Antibody recognition of a Corynebacterium YciI family protein

The target was a YciI family protein from Corynebacterium, possibly a single domain of it. The site combined helical surfaces bearing both nonpolar and acidic side chains with neighboring loops and the edge of a strand. Every complex described here was modeled, and every binding outcome is a prediction rather than a measurement.

Target sequence: MTHYLLAIYHDPGVQASQSAYSSEEDMQAAFARVNAFNDELKAEGNWVYACGLTAPEDAQQVTPTGELVAGPAVAGSKQLGGFWVIDAADMEAAVVVAKRGAKACGQPVEVRPMQ

Starting antibody Fv: VH: EVQLQQSGAELVKPGASVKLSCKASGYFFTYFEMHWVKQRPGRGLEWIGRILTGSGLVKYNLKFKSKATLTVDKPSSTAYMQLSSLTSEDSAVYYCARYFSMWYNMLDYWGQGTTLTVSS VL: QAVVTQESALTTSPGETVTLTCRSSTGAVDVYNYANWVQEKPRHLFTGLIGGTSNRAPGVPARFSGSLIGNKAALTITGAQTEDEAIYFCALRYGPDWVFGGGTKLTVL

Computed backbone of the complex, before any changes:
Amino acid sequence: MTHYLLAIYHDPGVQASQSAYSSEEDMQAAFARVNAFNDELKAEGNWVYACGLTAPEDAQQVTPTGELVAGPAVAGSKQLGGFWVIDAADMEAAVVVAKRGAKACGQPVEVRPMQ
Amino acid sequence: EVQLQQSGAELVKPGASVKLSCKASGYFFTYFEMHWVKQRPGRGLEWIGRILTGSGLVKYNLKFKSKATLTVDKPSSTAYMQLSSLTSEDSAVYYCARYFSMWYNMLDYWGQGTTLTVSS
Amino acid sequence: QAVVTQESALTTSPGETVTLTCRSSTGAVDVYNYANWVQEKPRHLFTGLIGGTSNRAPGVPARFSGSLIGNKAALTITGAQTEDEAIYFCALRYGPDWVFGGGTKLTVL
């Protein structure tokens, strides 16, 4: 078993005007699908960890000399919004899990093996 | 139906502490931030801070950092704000407001407000 | 600290288009200030209308729109209605912090 990162990226505030949901009910239904997917991962033994992140404006960078710089490391591009860490036998198995995750959250999911 | 039900009005003496509550219903509590806002007559609105309901991590407006303490109880979907060392300047209406950072970036649903009166 | 400035009062009539503005003391308002517009009606009834400059939540009437105009955030009400009489606050994000404007009292006669 190898760990795989399943990552979701968002556009910064410029793209926030594109609503993904037509109603509060639709939004909560999407969260219910993600919760169900997470429960399936736990039952199947694939679950390691998952977390959503706050807006990139909450980020701070720390330089090698210990200085703090406000904001995300890469400005003006897609930002990490959330992720899963899963156990899977290989990349093909991880991709099968990621397809379910992408369908649940309605967003592209990047799959990367962890060392 | 999304609702934020705040605790009732408080009348307290200077120097005391008070703990205000905000019970959320109708949505998945840990997917949204909870923000707290102060309103005094003629003074508009002041942002106090916010708490990430999943982790309990808080960011305070520096003005309120030694005044307010934000907490959550996930099982009851309830956010709390404790105000300490109360003075007459703390007399105000206090609101909780839901915030979603991924799509709307909006303080969309607000509680009905809790009136705090600090009187000598 | 940044100061967010709004018109103190505006008057319009039913059916008219009115625009409320929100200025930042630090410079031009942009999309990373995540401008919010919140409506306050009597008895402390607050409702979020617009976030992230222009994002309207489900259920908010289509006559409300948000934009950037010049160096300011703007809330436009196209075809104002009598029930739109309220106080409108803008809020701007600066890094992790939020600053509210003083509010605009909109009167619809």

Antibody residues are labeled HC (heavy chain) or LC (light chain) and numbered sequentially along each chain. Residues without a chain label belong to the target. Each mutant was made from and compared with the template, the best design up to that point.

In HC Phe28Tyr + HC Arg50Ala + LC Pro58Arg, the original phenylalanine, in CDR-H1, lay against Gln28, Phe31 and Ala32. The arginine formed a salt bridge with Asp58, and the proline touched Ser23. Predicted affinity decreased. The tyrosine kept the ring's contacts and the new LC arginine reached Ser23 and Glu24, but alanine could not pair with Asp58, a likely cost. LC Val31 also left Val14.

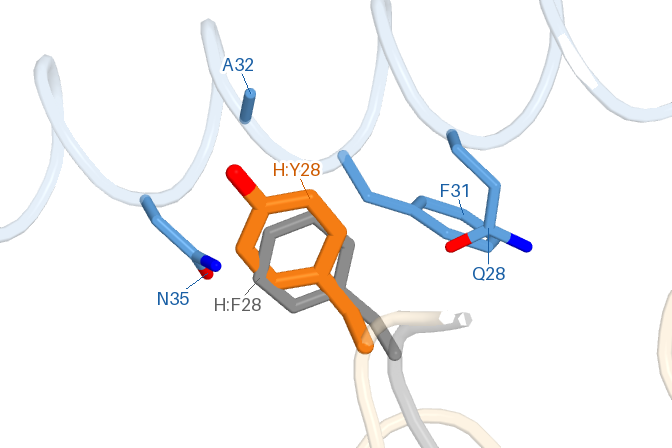
HC Phe28Tyr beside target Gln28, Phe31, Ala32 and Asn35, with the old side chain gray, the new one orange and target residues blue. Each close-up shows one of several predicted models, with close polar atoms joined by dashes; only those that persist from model to model count as bonds in the text.

HC Phe28Ile + LC Tyr32Val exchanged the same ring, and a CDR-L1 tyrosine that grazed Val14 and Gly76, for branched aliphatic groups. The mutant scored far below the template. It could not be placed reliably, perhaps because isoleucine covered the helix less well than a flat ring.

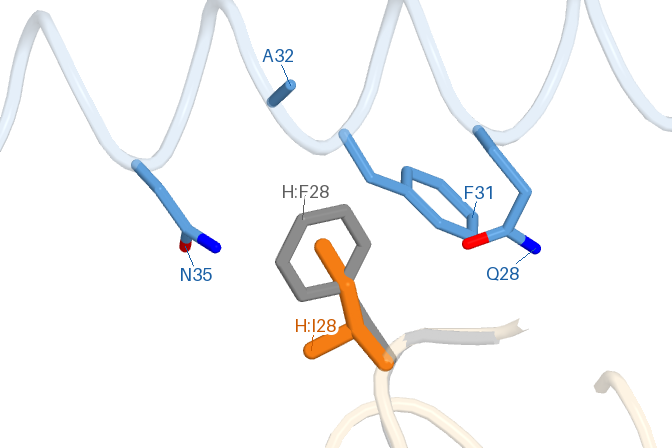
HC Phe28Ile with target Gln28, Phe31, Ala32 and Asn35.

HC Phe28Tyr + HC Met102Arg + HC Asn105Arg paired the tyrosine with two CDR-H3 mutations, where methionine had rested on His10 and asparagine had brushed Ala16. Predicted binding was improved, and this became the template. HC Arg105 lay against Gly13 and formed a salt bridge with Glu57, while HC Arg102 only skimmed His10 and its surroundings. The new charge pair was a plausible source of the gain, although no mutation was tested alone.

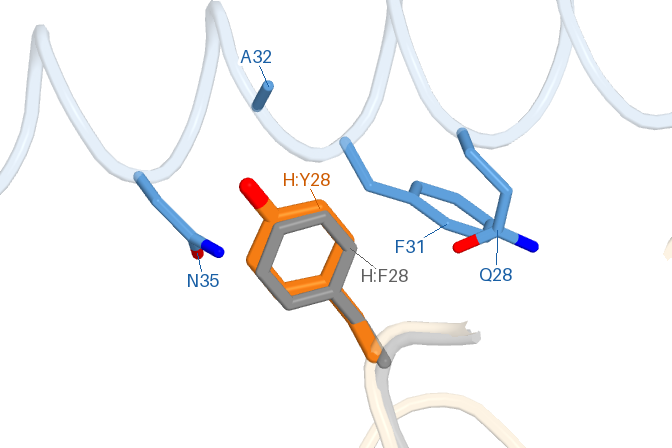
HC Phe28Tyr against target Gln28, Phe31, Ala32 and Asn35.

HC Tyr28Phe + HC Arg105Asn + HC Met106Arg reverted the ring on the helix and the partner of Glu57, and put arginine at a neighboring position that had no steady contact. This mutant scored below the template. The antibody shifted, the asparagine barely reached Gln15, and HC Arg106 found no partner. Positive charge apparently had to be correctly placed to be useful.

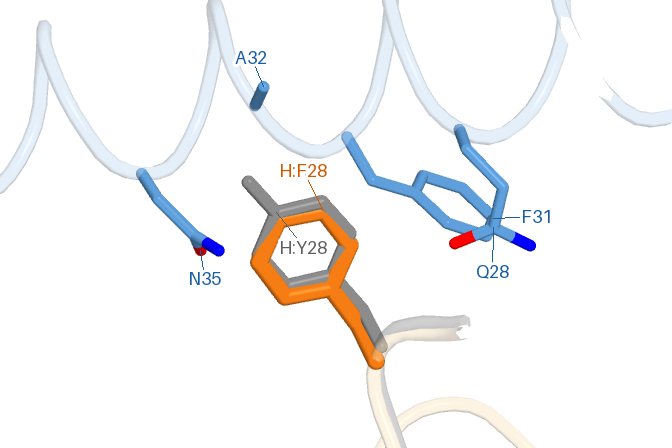
HC Tyr28Phe with target Gln28, Phe31, Ala32 and Asn35.

HC Leu52Trp + LC Tyr34Phe enlarged a CDR-H2 residue resting on Thr54 and removed the hydroxyl from a tyrosine that touched Val14 and hydrogen-bonded to Glu57. Predicted affinity increased, and both mutations were carried forward. The tryptophan stayed on Thr54, and the phenylalanine met Gly13 and Glu57. The model gained a salt bridge from HC Arg50 to Asp58 and a hydrogen bond from LC Arg93 to the Glu57 backbone, suggesting that a better fit around the acids outweighed the lost hydroxyl.

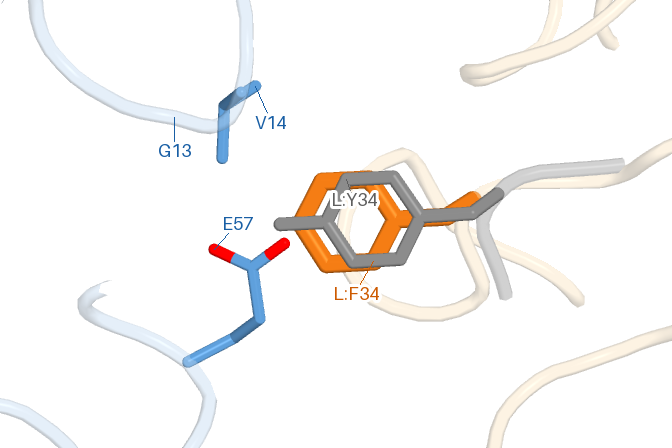
LC Tyr34Phe near target Gly13, Val14 and Glu57.

HC Gly26Thr + LC Arg93Asp altered a glycine at the fringe of Gln28 and the CDR-L3 arginine that engaged both Glu57 and Asp58. The pair was expected to hurt binding. The threonine remained peripheral, while the aspartate held no contact. Reversing the charge probably replaced attraction to the two acids with repulsion.

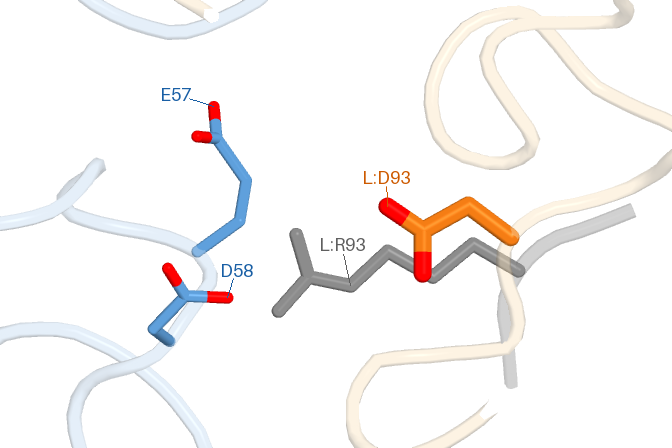
LC Arg93Asp beside target Glu57 and Asp58.

HC Arg105His + LC Phe34Leu + LC Arg93Ala changed three residues surrounding Glu57, including arginines that bridged to it and to Asp58. Predicted binding was greatly reduced. The complex rearranged, with histidine on Ala55, leucine on Glu57 and alanine out of contact. Mostly neutral histidine was probably a poor substitute for arginine, and losing both salt bridges may have unseated the antibody.

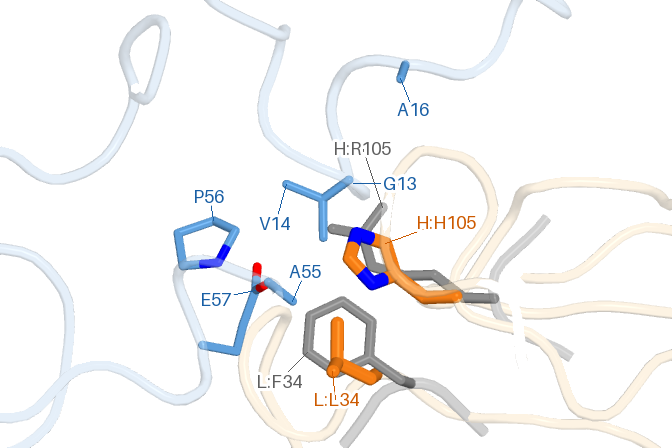
HC Arg105His and LC Phe34Leu around target Gly13, Val14, Ala55 and Glu57.

HC Tyr28Asp + HC Arg105Ile + HC Tyr109His + LC Arg93Val replaced the ring on the helix, the same two arginines and a tyrosine that grazed Glu24. Predicted affinity fell sharply. No dependable complex emerged, plausibly because aromatic packing and charge pairing were removed together.

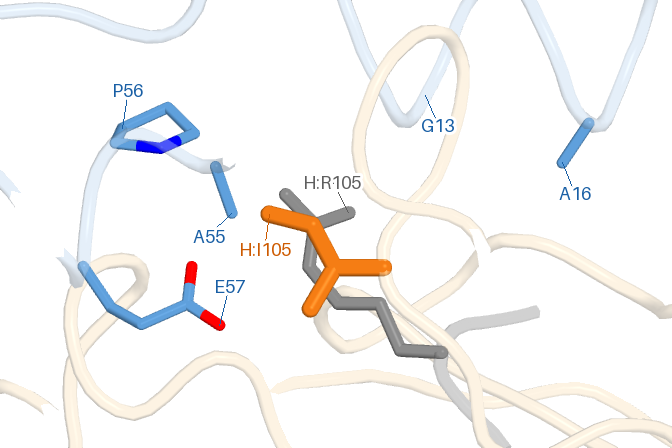
HC Arg105Ile near target Gly13, Ala55 and Glu57.

In HC Tyr31His + HC Trp103Leu + HC Arg105Asn + LC Asn55Gln, the original tyrosine touched Phe31 and hydrogen-bonded to Asn35. The tryptophan covered Tyr21, Ser23 and Met27 and bonded to the Gln18 backbone, the arginine paired with Glu57, and the asparagine touched Gln18. The mutant scored far below the template. Histidine and leucine kept some packing but neither hydrogen bond, the Glu57 bridge vanished, and glutamine lost touch with Gln18. These polar losses probably added up.

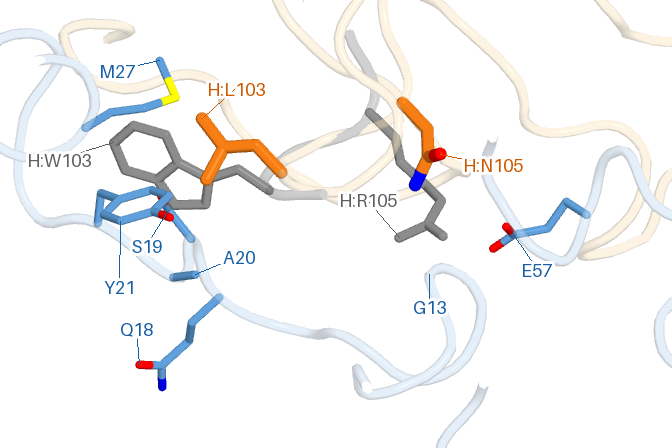
HC Trp103Leu and HC Arg105Asn with target Gly13, Gln18, Tyr21, Met27 and Glu57.

HC Tyr27Asn + HC Tyr28Ser put small polar groups in place of adjacent rings that together covered Gln28, Phe31 and Ala32. This was expected to hurt binding severely. The binding mode became uncertain, consistent with a need for broad side chains over this helix.

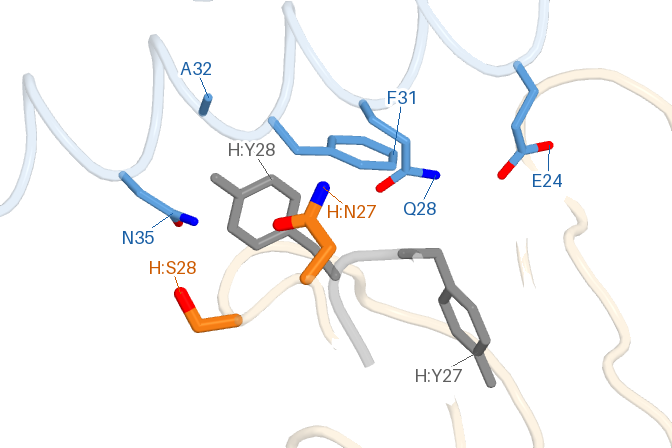
HC Tyr27Asn and HC Tyr28Ser, overlaid on the template's pose, near target Gln28, Phe31 and Ala32.

HC Tyr31Leu + HC Arg50Lys + HC Tyr109Phe + LC Phe34Arg changed, respectively, the contacts with Phe31 and Asn35, a bridge to Asp58, a slight touch on Glu24, and the ring against Gly13 and Glu57. Predicted affinity decreased steeply. Without a trustworthy model the cause could not be assigned, but extra positive charge near the acids did not rescue the combination.

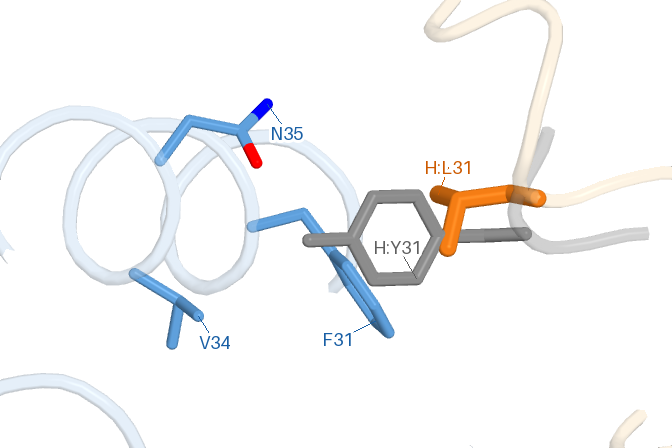
HC Tyr31Leu facing target Phe31, Val34 and Asn35.

HC Tyr28Phe + HC Trp52Leu + HC Arg102Met restored the starting residues at positions touching the Gln28 helix, Thr54 and, in the template, His10. Predicted binding was strongly reduced. The modeled placement was unreliable even though HC Arg105 remained, suggesting that at least one of the three reverted residues had also mattered.

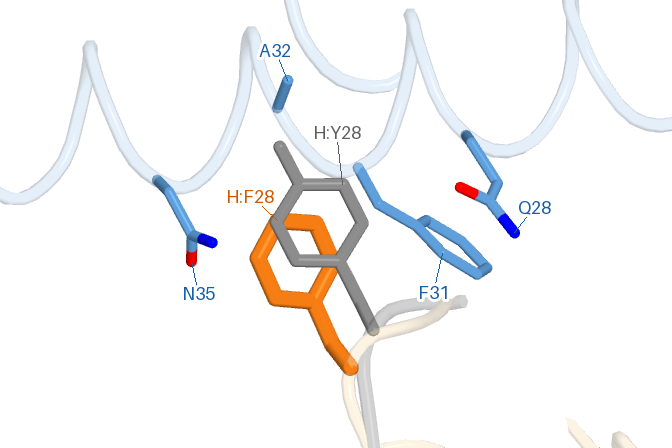
HC Tyr28Phe alongside target Gln28, Phe31, Ala32 and Asn35.

HC Tyr104Asp + HC Arg105Pro replaced a tyrosine at the edge of Glu24 and the arginine that held Glu57 and the Gly13 backbone. The mutant scored well below the template, by a wide margin. No convincing complex formed. Aspartate may have been repelled by Glu24, while proline could make no salt bridge and may have distorted the loop.

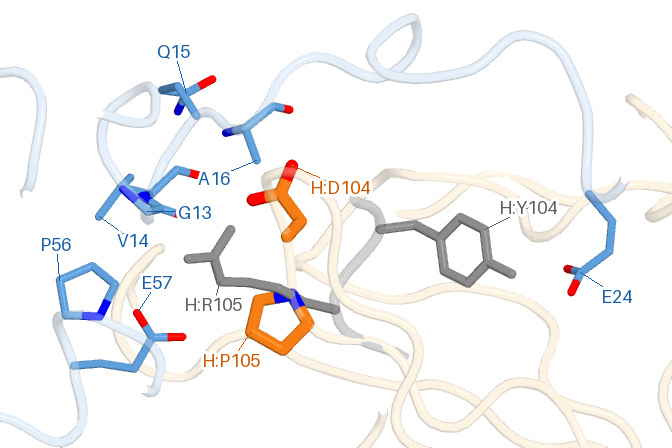
HC Tyr104Asp and HC Arg105Pro, overlaid on the template's pose, near target Gly13, Glu24 and Glu57.

HC Tyr28Phe + HC Arg105Phe + LC Ser54Asn altered the ring on the helix, the Glu57 partner and a serine that barely met Gln18. Predicted affinity decreased. The helix contacts survived, but the LC asparagine made none, and HC Phe105 lay on Gly13 without the arginine's polar bonds. LC Arg93 also let go of Glu57. Bulk alone seemed unable to replace charge.

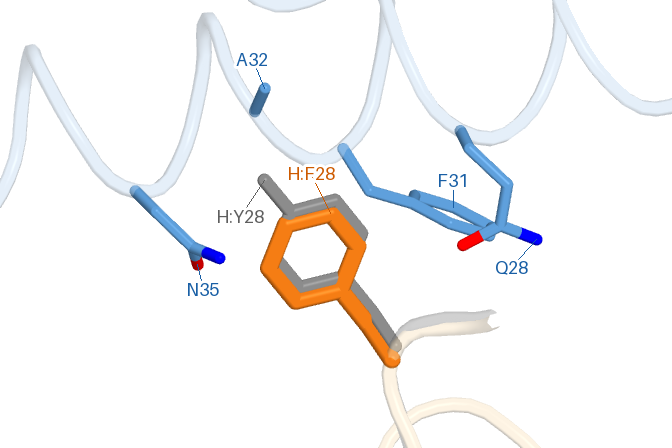
HC Tyr28Phe next to target Gln28, Phe31, Ala32 and Asn35.

HC Tyr31Val + HC Phe32Ile + LC Arg93His replaced two rings spanning Met27, Phe31 and Asn35, together with an arginine paired to Asp58. Predicted binding was much reduced. Valine touched Phe31 but not Asn35, isoleucine barely reached the helix, and histidine touched Glu57 without bridging to Asp58. The shorter side chains probably weakened both patches at once.

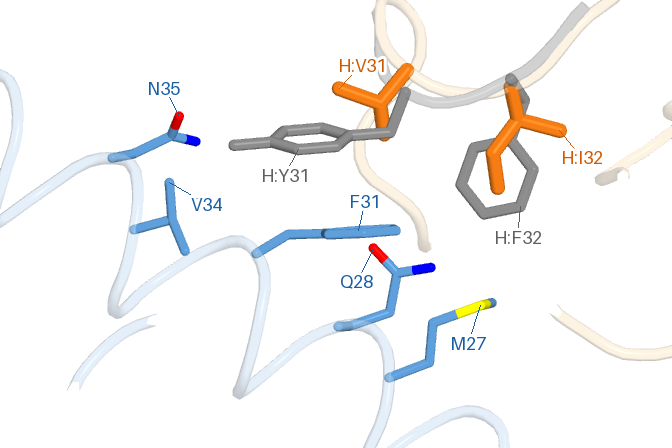
HC Tyr31Val and HC Phe32Ile with target Met27, Phe31 and Asn35.

HC Thr53Ile + HC Met106Leu + LC Val31Glu + LC Ala57Ser involved just one contacting residue, the valine, which rested on Val14. The set was expected to help binding and became the template. None of the new side chains touched the target steadily, but HC Arg102 gained packing on Ala20 and hydrogen bonds to Ser19 and Ala20 through its backbone. The benefit may have come indirectly from repositioning CDR-H3, though the contacts did not reveal which mutation was responsible.

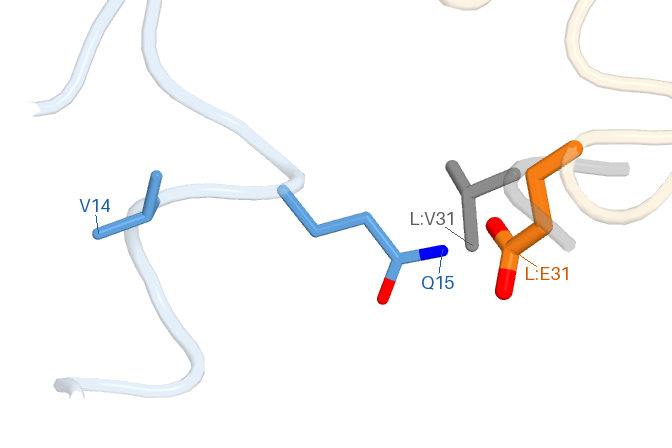
LC Val31Glu near target Val14 and Gln15.

HC Tyr27Glu + HC Tyr31Asp + HC Phe32Tyr + HC Arg105Tyr changed three rings lining Met27, Gln28, Phe31 and Asn35, as well as the arginine bridging to Glu57. Predicted affinity dropped heavily. The antibody had no well-defined position, probably because it had lost aromatic cover and become more negative against an acidic site.

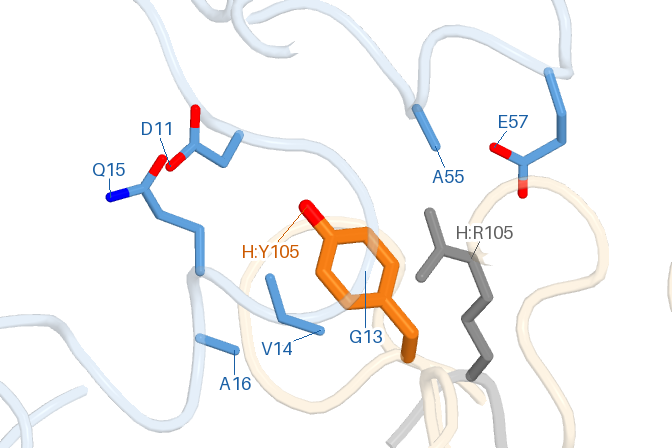
HC Arg105Tyr near target Gly13, Ala55 and Glu57.

The best design therefore combined HC Phe28Tyr + HC Leu52Trp + HC Thr53Ile + HC Met102Arg + HC Asn105Arg + HC Met106Leu + LC Val31Glu + LC Tyr34Phe + LC Ala57Ser. It scored far above the starting antibody in predicted binding, with a confidently modeled interface.

Final sequence: VH: EVQLQQSGAELVKPGASVKLSCKASGYYFTYFEMHWVKQRPGRGLEWIGRIWIGSGLVKYNLKFKSKATLTVDKPSSTAYMQLSSLTSEDSAVYYCARYFSRWYRLLDYWGQGTTLTVSS VL: QAVVTQESALTTSPGETVTLTCRSSTGAVDEYNFANWVQEKPRHLFTGLIGGTSNRSPGVPARFSGSLIGNKAALTITGAQTEDEAIYFCALRYGPDWVFGGGTKLTVL

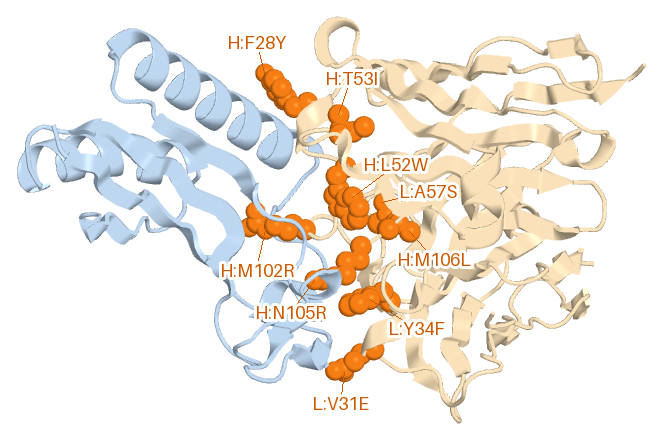
The final complex, with the target pale blue, the antibody pale orange and side chains that differ from the start as orange spheres.

The predictions favored aromatic side chains at HC positions 27, 28, 31, 32 and 100 over the helix running from Met27 to Asn35, with tyrosine at HC 31 supplying a hydrogen bond. They favored arginines at HC 50, HC 105 and LC 93 against Glu57 and Asp58, flanked by HC Trp52 and LC Phe34. HC Arg102, HC Trp103 and HC Tyr104 fitted the Gln18 to Tyr21 loop, and HC Arg98 paired with Glu24, although that pairing was never varied. Because mutations came in groups, these preferences were inferred from patterns. The models argued against shrinking the contact rings, removing the bridging arginines or placing acidic side chains opposite the target's own.